# Reading the interface of an antibody and a peptidoglycan-binding domain

The starting design is an antibody Fv set against a helical face and nearby loops of a peptidoglycan-binding domain-containing protein from Alphaproteobacteria. All structures and binding effects here are model predictions, not experimental findings.

Target: MDAVAGGRLGPGESGRLVEDLQADLAAFGYGLRVHGRYDDETRAVVGAFQRHWRQARVDGIADLETRGRLARLLRERV

Starting design: VH: EVKLVESGGGLVQPGGSLTLSCATSGFTIKNAPMYWVRQTPEKRLEWVAYILGGDDQKYYSDAVKGRFTISRDNAKNTLFLQMSRLKSEDTAVYYCARLISGYLLYWGQGTSVTVSS VL: DVVMTQTPLSLPVSLGDQASISCRSSQSLVDSNGINSLHWYLQKPGQSPKLLIYKASNRASGVPDRFSGSGSGTDFTLKISRVEAEDLGVYFCSQRLHSPTVTFGGGTKLEIK

Backbone model:
């Protein structure tokens, strides 16, 4: 049962998963607040990440592919 | 290379105060969520406090709320834990740790705090 | 608040044995995206904890393939297919999905008979 319906984070969402996304973007090198709310700043930074690392679609929505790529890149830096 | 080094532990009498430091290198502490986690003499791991990024939102376990303060100095890349009104139950090894991807990926070596008469 | 229960608390083994450690959560650790937010740490003697398995079944960097994690929801298992001396220490399961924040199981000490 590995299929995940949804698995995206986007504008208006809040909580621990958004907090983790923001922490990872900050760890990757982006200057954004880590407060658990998917605000305009978060959307802009996700878009910036996508422009460099997942160019197929740059929409500022942290879908499974975007989140997976970020996590993988962070692991490889260490 | 990410590195975390705690210091400032020691022997203190009940009711005393102590400030722990966590010197970090290899990343910028600004906007990085950071934790203090302690390990009791019984080897149980317990979160103590954490600080989020940006707005410096701070959270404390019920065991330490009102007595401990977490903070950071971004210019010195250093995290702190100010402890007051210490109790014997606060005896532990204190670790600082960095949150990545929802888990504590980097830990310091720990600093020992003993609260005893 | 979530309660994390590990069994056994002590696990004596001979080198080369298979080892199995259980972790149970009082609440489901499946997040809103269907991911099991259960992690395992190993604390070797004299060291701080170090990430071993993340999100139930993924090995951290540098972790040998004799370590495997499995389980879903509330019941999780860590297995070591062939225990080596470097595997000795205390294993902790952990979650951060639920209130209050990161919490740990009570630990399982893997030690040589």
């Amino acid at each position: 049962m590995d299929a995940v319906a949804g698995g995206r984070l986007g504008p208006g969402e809040s909580g621990r998963l958004v907090e983790d996304l923001q922490a990872d973007l900050a760890a990757f090198g982006y200057g954004l607040r880590v407060h658990g709310r998917y605000d305009d700043e978060t959307r802009a930074v996700v878009g910036a990440f996508q422009r460099h690392w997942r160019q197929a679609r740059v929409d500022g929505i942290a879908d499974l592919e975007t989140r997976g790529r970020l996590a993988r890149l962070l692991r490889e830096r260490v | 290379e990410v590195k975390l080094v705690e210091s400032g532990g020691g022997l203190v009498q009940p009711g005393g105060s102590l400030t722990l430091s966590c010197a970090t290198s290899g990343f910028t502490i600004k906007n990085a969520p950071m934790y203090w986690v302690r390990q009791t003499p019984e080897k149980r791991l317990e979160w103590v406090a954490y600080i989020l990024g940006g707005d410096d939102q701070k959270y404390y376990s019920d065991a330490v709320k009102g007595r401990f303060t977490i903070s950071r100095d971004n210019a010195k890349n250093t995290l702190f834990l100010q402890m007051s009104r210490l109790k014997s139950e606060d005896t532990a090894v204190y670790y600082c740790a960095r949150l990545i991807s929802g888990y504590l990926l980097y830990w310091g070596q720990g600093t020992s705090v003993t609260v005893s008469s | 608040d979530v309660v994390m229960t590990q069994t056994p608390l002590s696990l004596p083994v001979s080198l080369g044995d298979q080892a199995s450690i259980s972790c149970r959560s009082s609440q489901s650790l499946v997040d809103s995206n269907g991911i099991n937010s259960l992690h395992w740490y190993l604390q070797k003697p004299g060291q701080s904890p170090k990430l071993l398995i993340y999100k139930a079944s993924n090995r951290a960097s540098g972790v040998p393939d004799r370590f495997s994690g499995s389980g879903s929801g509330t019941d999780f298992t860590l297995k070591i297919s062939r225990v080596e001396a470097e595997d000795l220490g205390v294993y902790f399961c952990s979650q951060r999905l639920h209130s209050p924040t990161v919490t740990f199981g009570g630990g399982t000490k893997l030690e040589i008979k």

Numbering is sequential along each chain. Binder residues are marked heavy or light; unmarked ones are the target's.

Light Arg96 forms salt bridges with Glu19 and Asp20, close to the like-charged Arg16. Heavy Ser101 hydrogen-bonds to Asp24, heavy Pro33 rests against Ala23 and Val34, and light Tyr54 hydrogen-bonds to Arg75. Each mutant is built on the current lead, initially this design, and compared with it.

## Light Leu97Ile

Light Leu97, in CDR-L3, only grazes Arg16. What does its isomer do?

The calculation strongly favors this mutant, which becomes the current lead. The backbone of light Ile97 hydrogen-bonds to Arg16, light Asp31 gains a salt bridge there, and heavy Tyr50 reaches Glu19. Branching nearer the backbone may position the loop better.

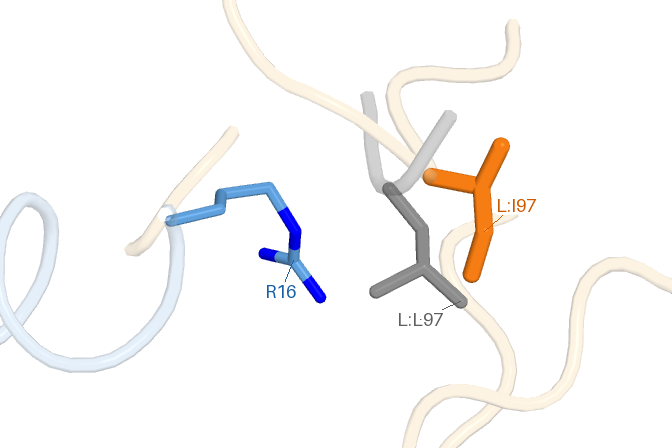
Light Leu97Ile beside Arg16, with the old side chain gray, the new one orange and the target blue. Here and below, any dashes link polar atoms that lie close in one sampled model; the discussion ignores those that don't recur across predictions.

## Light Ser32Glu

Light Ser32, in CDR-L1, brushes Gly6 and Leu17. How does a longer, acidic residue fare?

The calculation is indifferent, and the lead stays. The glutamate lies against Leu17 but finds no charged partner, probably adding little.

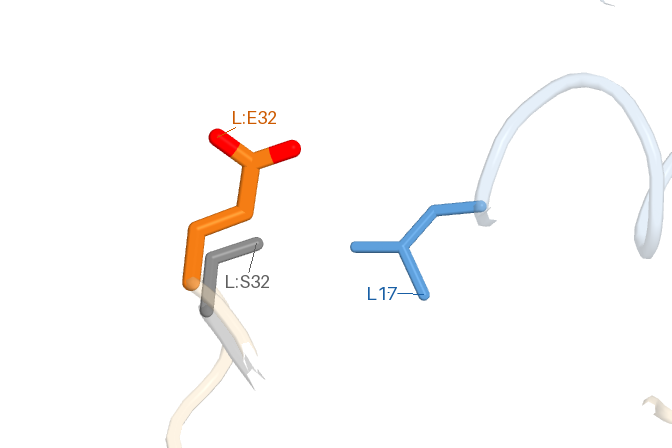
Light Ser32Glu beside Leu17.

## Heavy Tyr106Asn/light Ile97Val

Heavy Tyr106, in CDR-H3, leans on Val78, and light Ile97 bonds to Arg16. What if both shrink?

The pair is strongly disfavored. Neither contact holds, and light Asp31 loses its salt bridge. Loosening around Arg16 is a plausible cause, though either mutation could be responsible.

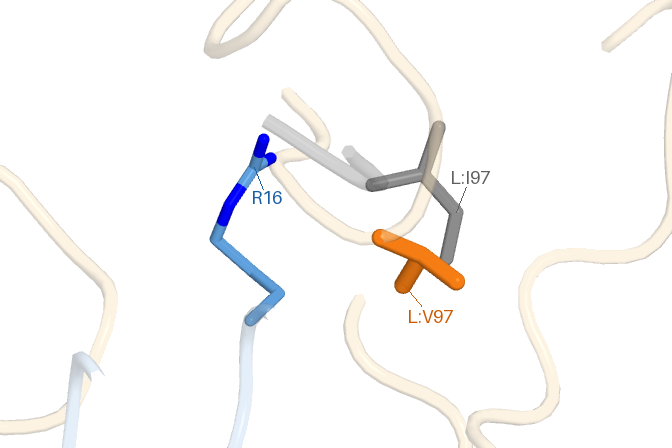
Light Ile97Val beside Arg16.

## Heavy Asp55Glu/Leu105Ile

Heavy Asp55, in CDR-H2, skims Arg33, while heavy Leu105, in CDR-H3, has no stable contact. Do conservative swaps matter here?

This mutant is favored and takes over as lead. The pose shifts: heavy Ile105 meets Arg75, heavy Asn31 engages Ala26, and heavy Tyr50 leaves Glu19. Heavy Glu55 has no steady partner. The new seating may explain the gain, which belongs to the pair.

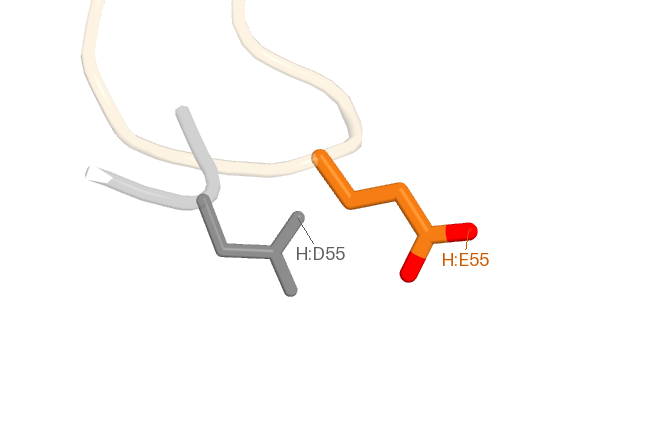
Heavy Asp55Glu, with the old binder laid onto the new pose and no target residue near enough to draw.

## Heavy Ile105Tyr/light Arg96Ser

Heavy Ile105 touches Arg75, while light Arg96 pairs with Asp20 and bonds to Arg16 through its backbone. What follows from enlarging one and shortening the other?

The calculation strongly disfavors the combination. In a shifted pose the tyrosine still meets Arg75, but the serine hardly reaches Arg16 or Asp20, and light Asp31 loses its salt bridge. The lost charge pairs probably outweigh relief from repulsion between the arginines.

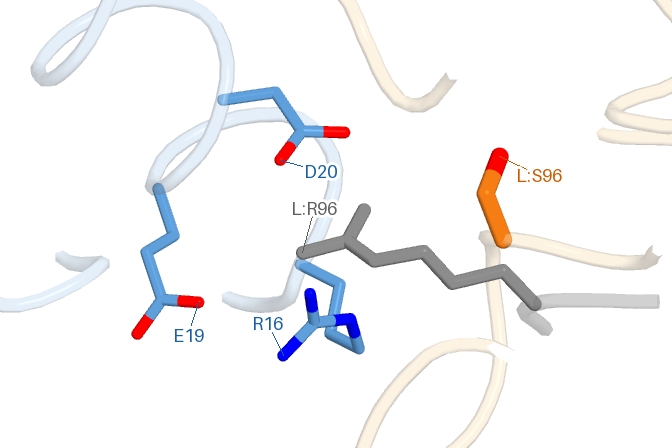
Light Arg96Ser with Arg16, Glu19 and Asp20.

## Heavy Ala32Val/Ile100Met

Heavy Ala32, in CDR-H1, grazes Ala27, and heavy Ile100, in CDR-H3, nestles against Ala71, Leu74 and Arg75. How do other hydrophobic shapes fit?

They are heavily disfavored. The binder shifts, the methionine moves to Ala27, and the valine only skims Ala26 and Val34. Heavy Ile105 also leaves Arg75, suggesting that losing hold of this helix is costly.

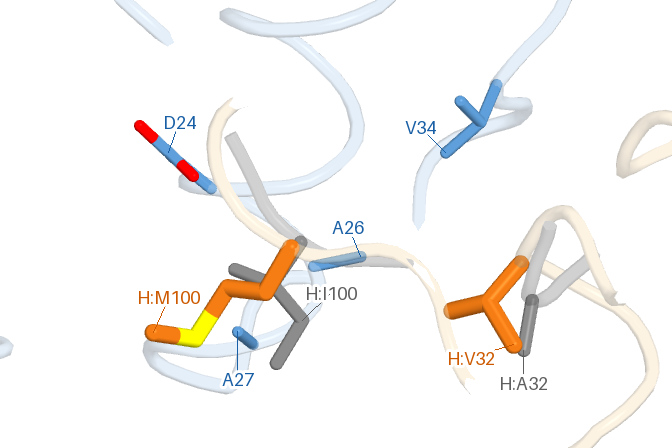
Heavy Ile100Met and Ala32Val with Asp24, Ala26, Ala27 and Val34, the old binder laid onto the new pose.

## Heavy Gly26Ser/Gln57Asn

Heavy Gly26, in CDR-H1, brushes Arg77 and Val78, and heavy Gln57, in CDR-H2, hydrogen-bonds to the Val34 backbone. What do a serine and a shorter amide change?

The calculation favors them, giving a new lead. Both positions keep their contacts, heavy Leu52 gains Ala23, and heavy Tyr106 loses a bond to Arg75. These small differences do not clearly explain the gain.

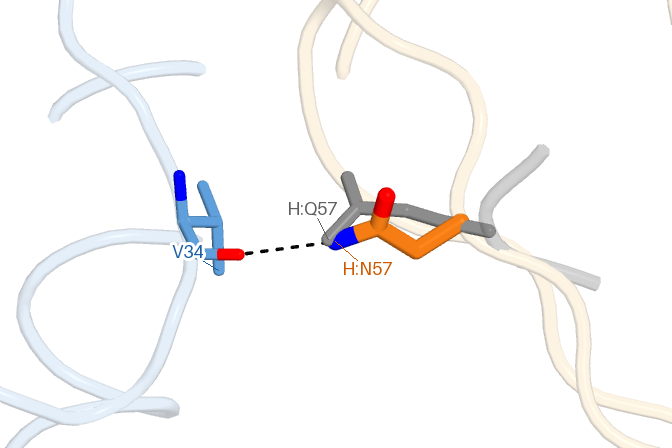
Heavy Gln57Asn beside Val34.

## Heavy Leu99Phe/Tyr106Gln

In CDR-H3, heavy Leu99 skims Asp20 and Asp24, and heavy Tyr106 skims Arg75. What if one gains a ring and the other loses one?

The result is strongly disfavored. The phenylalanine presses against Asp20, the glutamine has no stable contact, and contacts with Ala23, Ala26 and Ala71 disappear elsewhere. A bulky nonpolar ring may suit this acidic spot poorly.

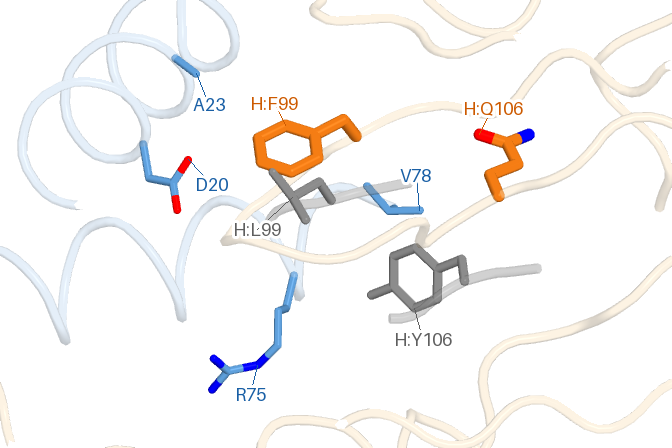
Heavy Leu99Phe and Tyr106Gln with Asp20, Ala23, Arg75 and Val78.

## Light Asp31His/Arg96Lys

Light Asp31, in CDR-L1, pairs with Arg16 and touches Leu17, while light Arg96 pairs with Asp20. Can histidine and lysine stand in?

This mutant is disfavored by a wide margin. The lysine keeps the Asp20 salt bridge, but the histidine offers Arg16 a hydrogen bond in place of a charge pair. That makes the missing acid the likelier cause.

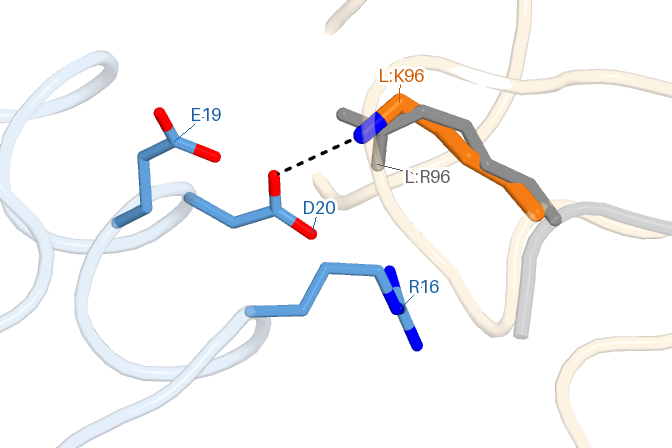
Light Arg96Lys with Arg16, Glu19 and Asp20.

## Light Ile35Met/Ser37Gln

In CDR-L1, light Ile35 has no stable contact and light Ser37 grazes Arg16. What do longer side chains bring?

The calculation strongly disfavors them. Neither engages the target, light Asp31 loses its salt bridge, and light Lys55 comes near the like-charged Arg67. The harm seems indirect, perhaps through a disturbed loop.

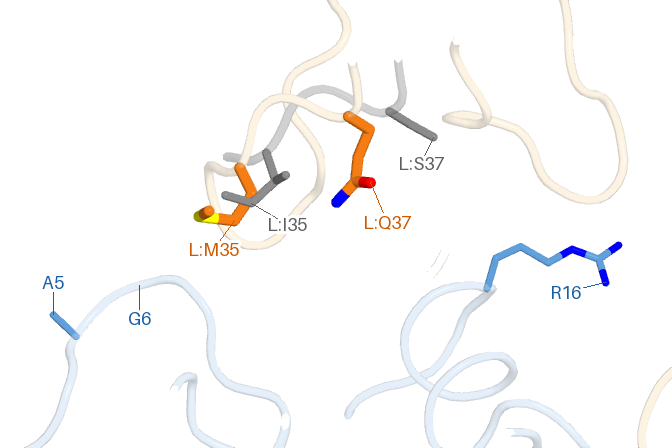
Light Ile35Met and Ser37Gln with Ala5, Gly6 and Arg16.

## Heavy Asn57Leu

Heavy Asn57 hydrogen-bonds to the Val34 backbone. What happens with a nonpolar residue of similar size?

Neither version is clearly favored, so the lead is unchanged. The leucine only brushes Val34, implying that the hydrogen bond contributes little.

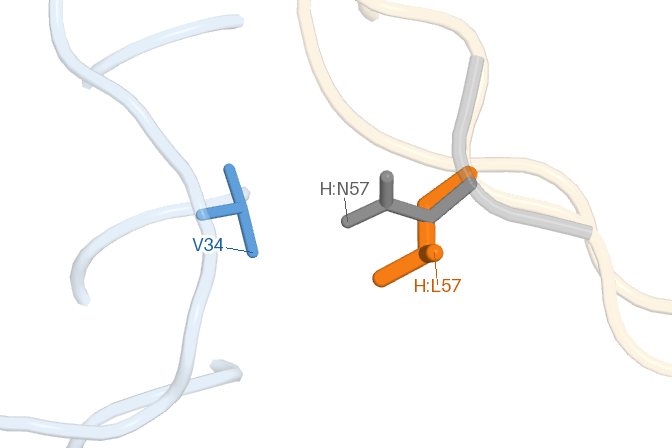
Heavy Asn57Leu beside Val34.

## Light Asp31Asn

Light Asp31 pairs with Arg16 and lies against Leu17. What if it keeps its shape but loses its charge?

The calculation disfavors this. The Leu17 contact survives, but the salt bridge goes, as do the backbone bonds from light Arg96 and light Ile97 to Arg16. New contacts from heavy Tyr59 and heavy Tyr103 do not compensate. The acid appears to hold Arg16 in place for its other partners.

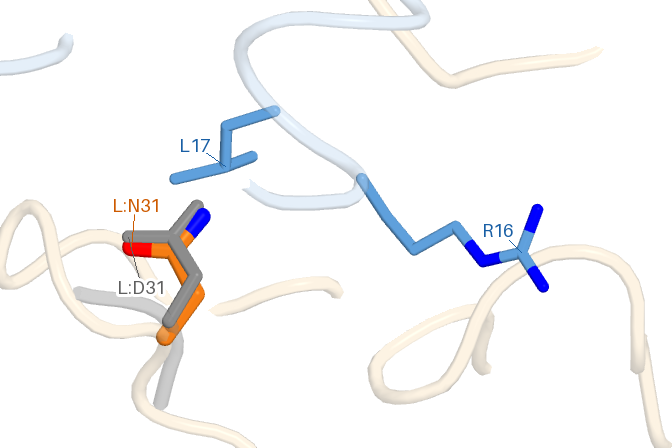
Light Asp31Asn with Arg16 and Leu17.

## Heavy Gly53Arg/Gly102Asp

Heavy Gly53, in CDR-H2, grazes Ala26 and Val34, and heavy Gly102, in CDR-H3, grazes Arg16 and Asp20. How do charged side chains fare here?

They are strongly disfavored. The arginine bonds to the Tyr30 and Leu32 backbones, but heavy Leu52 loses Ala23 and Val34. The aspartate pairs with Arg16 yet sits near Asp20. Crowding and repulsion may outweigh the new bonds.

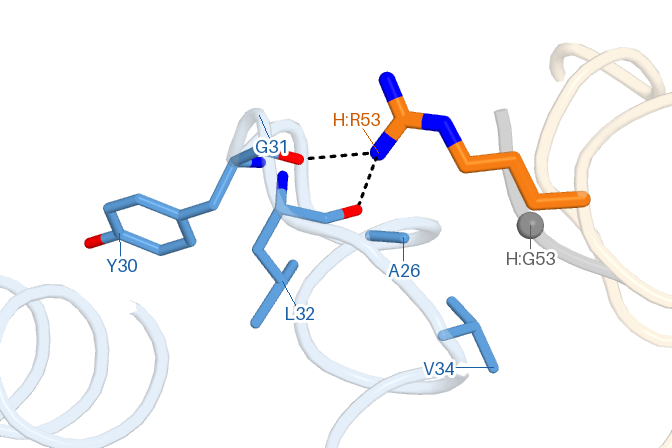
Heavy Gly53Arg with Ala26, Tyr30, Gly31, Leu32 and Val34.

## Heavy Tyr59Lys/light Tyr54Val

Heavy Tyr59, in CDR-H2, brushes Glu19, and light Tyr54, in the framework, by now has no stable contact. What does replacing both rings do?

The mutant is disfavored. The valine reaches Val4, but the lysine finds no steady partner. Contacts with Ala23, Ala26 and Val34 are lost elsewhere, which may explain the decline.

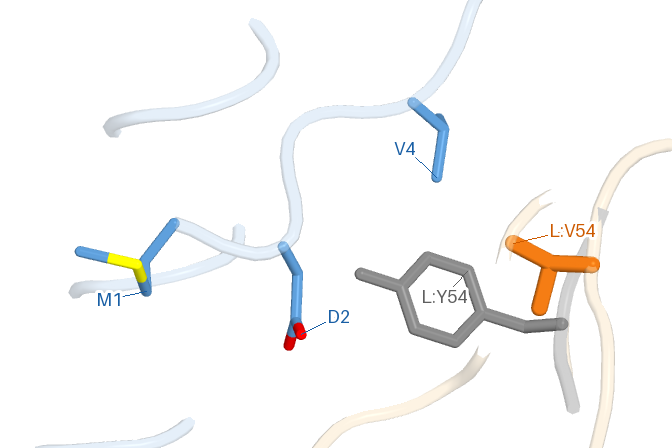
Light Tyr54Val with Met1, Asp2 and Val4.

## Heavy Ile100Leu/light Asn33Ser

Heavy Ile100 sits against Ala71, Leu74 and Arg75. Light Asn33, in CDR-L1, covers Gly6, Gly7 and Leu17 and hydrogen-bonds to Arg67. How do close relatives compare?

The calculation disfavors them. The pose shifts, the leucine moves to Asp24 and Ala27, and the serine keeps only the Arg67 bond. Like methionine, leucine leaves the isoleucine's patch, hinting that shape matters there.

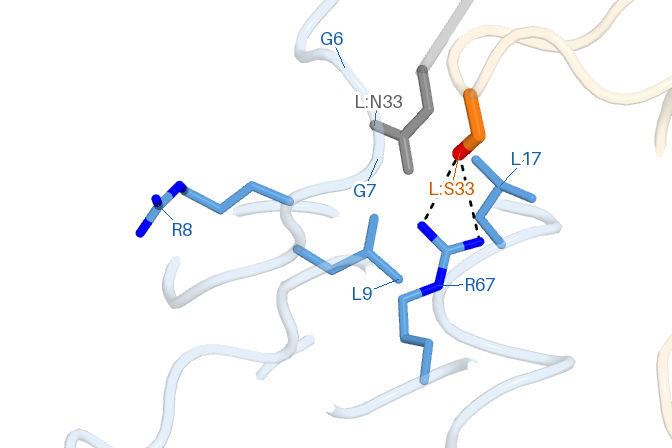
Light Asn33Ser with Gly6, Gly7, Arg8, Leu9, Leu17 and Arg67.

## Heavy Asn57Ile/light Ile97Glu

Heavy Asn57 bonds to Val34, and light Ile97 to Arg16. What if the first turns nonpolar and the second acidic?

This pair is disfavored. The isoleucine rests against Val34, while the glutamate fails to engage Arg16 despite its opposite charge. Since heavy 57 tolerates leucine, the light mutation is the likelier cause.

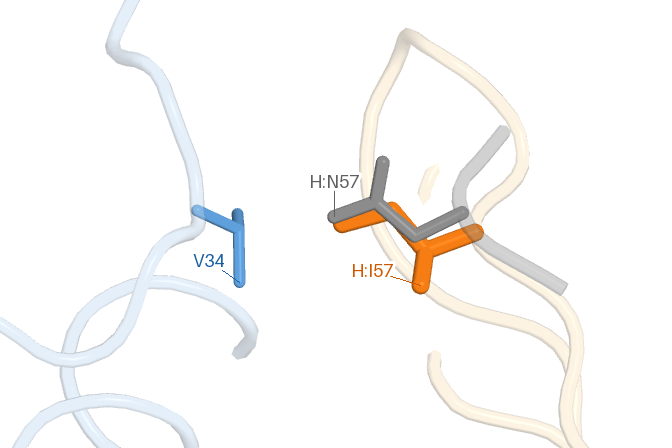
Heavy Asn57Ile beside Val34.

## Heavy Ser101Ile/light Lys55Trp

Heavy Ser101, in CDR-H3, bonds to Asp24 through its backbone, and light Lys55, in CDR-L2, has no stable contact. What do bulky hydrophobic residues do?

They are strongly disfavored, and the calculation cannot place the binder reliably. Crowding near Asp24 is conceivable, but there are no dependable contacts to explain the result.

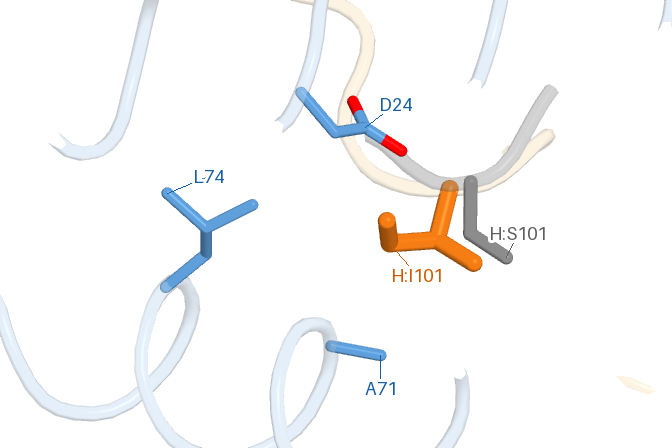
Heavy Ser101Ile with Asp24, Ala71 and Leu74.

## Heavy Ser26Lys/light Tyr54Asn

Heavy Ser26 skims Arg77 and Val78, and light Tyr54 has no steady partner. What do lysine and asparagine change?

The calculation shows no real preference, and the lead stands. Both positions remain peripheral, which probably explains their tolerance, although heavy Ile100 loses touch with Arg75.

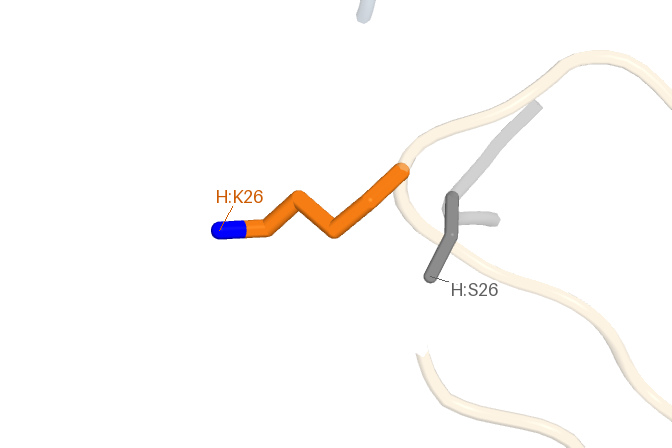
Heavy Ser26Lys, with no target residue near enough to draw.

## The resulting design

The best design carries heavy Gly26Ser/Asp55Glu/Gln57Asn/Leu105Ile and light Leu97Ile. The calculation strongly favors it over the start and is confident in its interface, where heavy Glu55 now pairs with Arg33.

Final design: VH: EVKLVESGGGLVQPGGSLTLSCATSSFTIKNAPMYWVRQTPEKRLEWVAYILGGEDNKYYSDAVKGRFTISRDNAKNTLFLQMSRLKSEDTAVYYCARLISGYLIYWGQGTSVTVSS VL: DVVMTQTPLSLPVSLGDQASISCRSSQSLVDSNGINSLHWYLQKPGQSPKLLIYKASNRASGVPDRFSGSGSGTDFTLKISRVEAEDLGVYFCSQRIHSPTVTFGGGTKLEIK

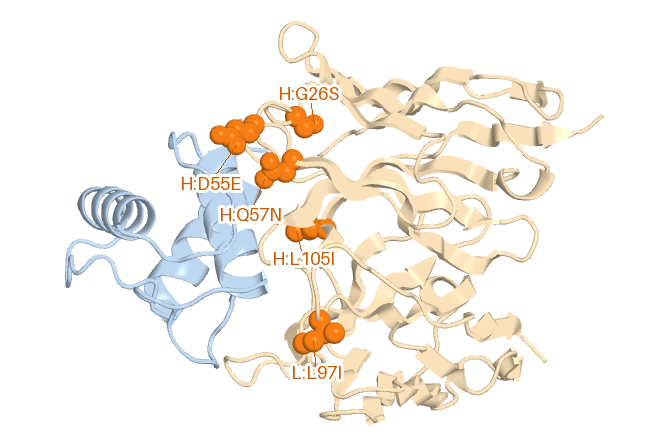
The final complex, target pale blue and binder pale orange, with side chains that differ from the start as orange spheres.

## What this target wants

The predictions favor surrounding Arg16 with an acid at light 31 and backbone bonds from light 96 and 97, with isoleucine at 97. These two preferences, for the acid and the isoleucine, rest on single mutations and are the best supported. A positive side chain at light 96 complements Asp20.

Paired mutations suggest keeping isoleucine at heavy 100 against Ala71, Leu74 and Arg75, with heavy Ile105 alongside, and a small residue at heavy 101 by Asp24. Heavy Leu52 covers Ala23 and Val34, heavy Asn31 meets Ala26, and light Asn33 covers Gly6, Gly7 and Leu17. Heavy 26, heavy 57 and light 32 appear more permissive.

The predictions argue against neutralizing light Asp31 and, less directly, against enlarging heavy 53, 99, 101 or 102, or light 35 and 37. New contacts seldom pay when they displace those already in place.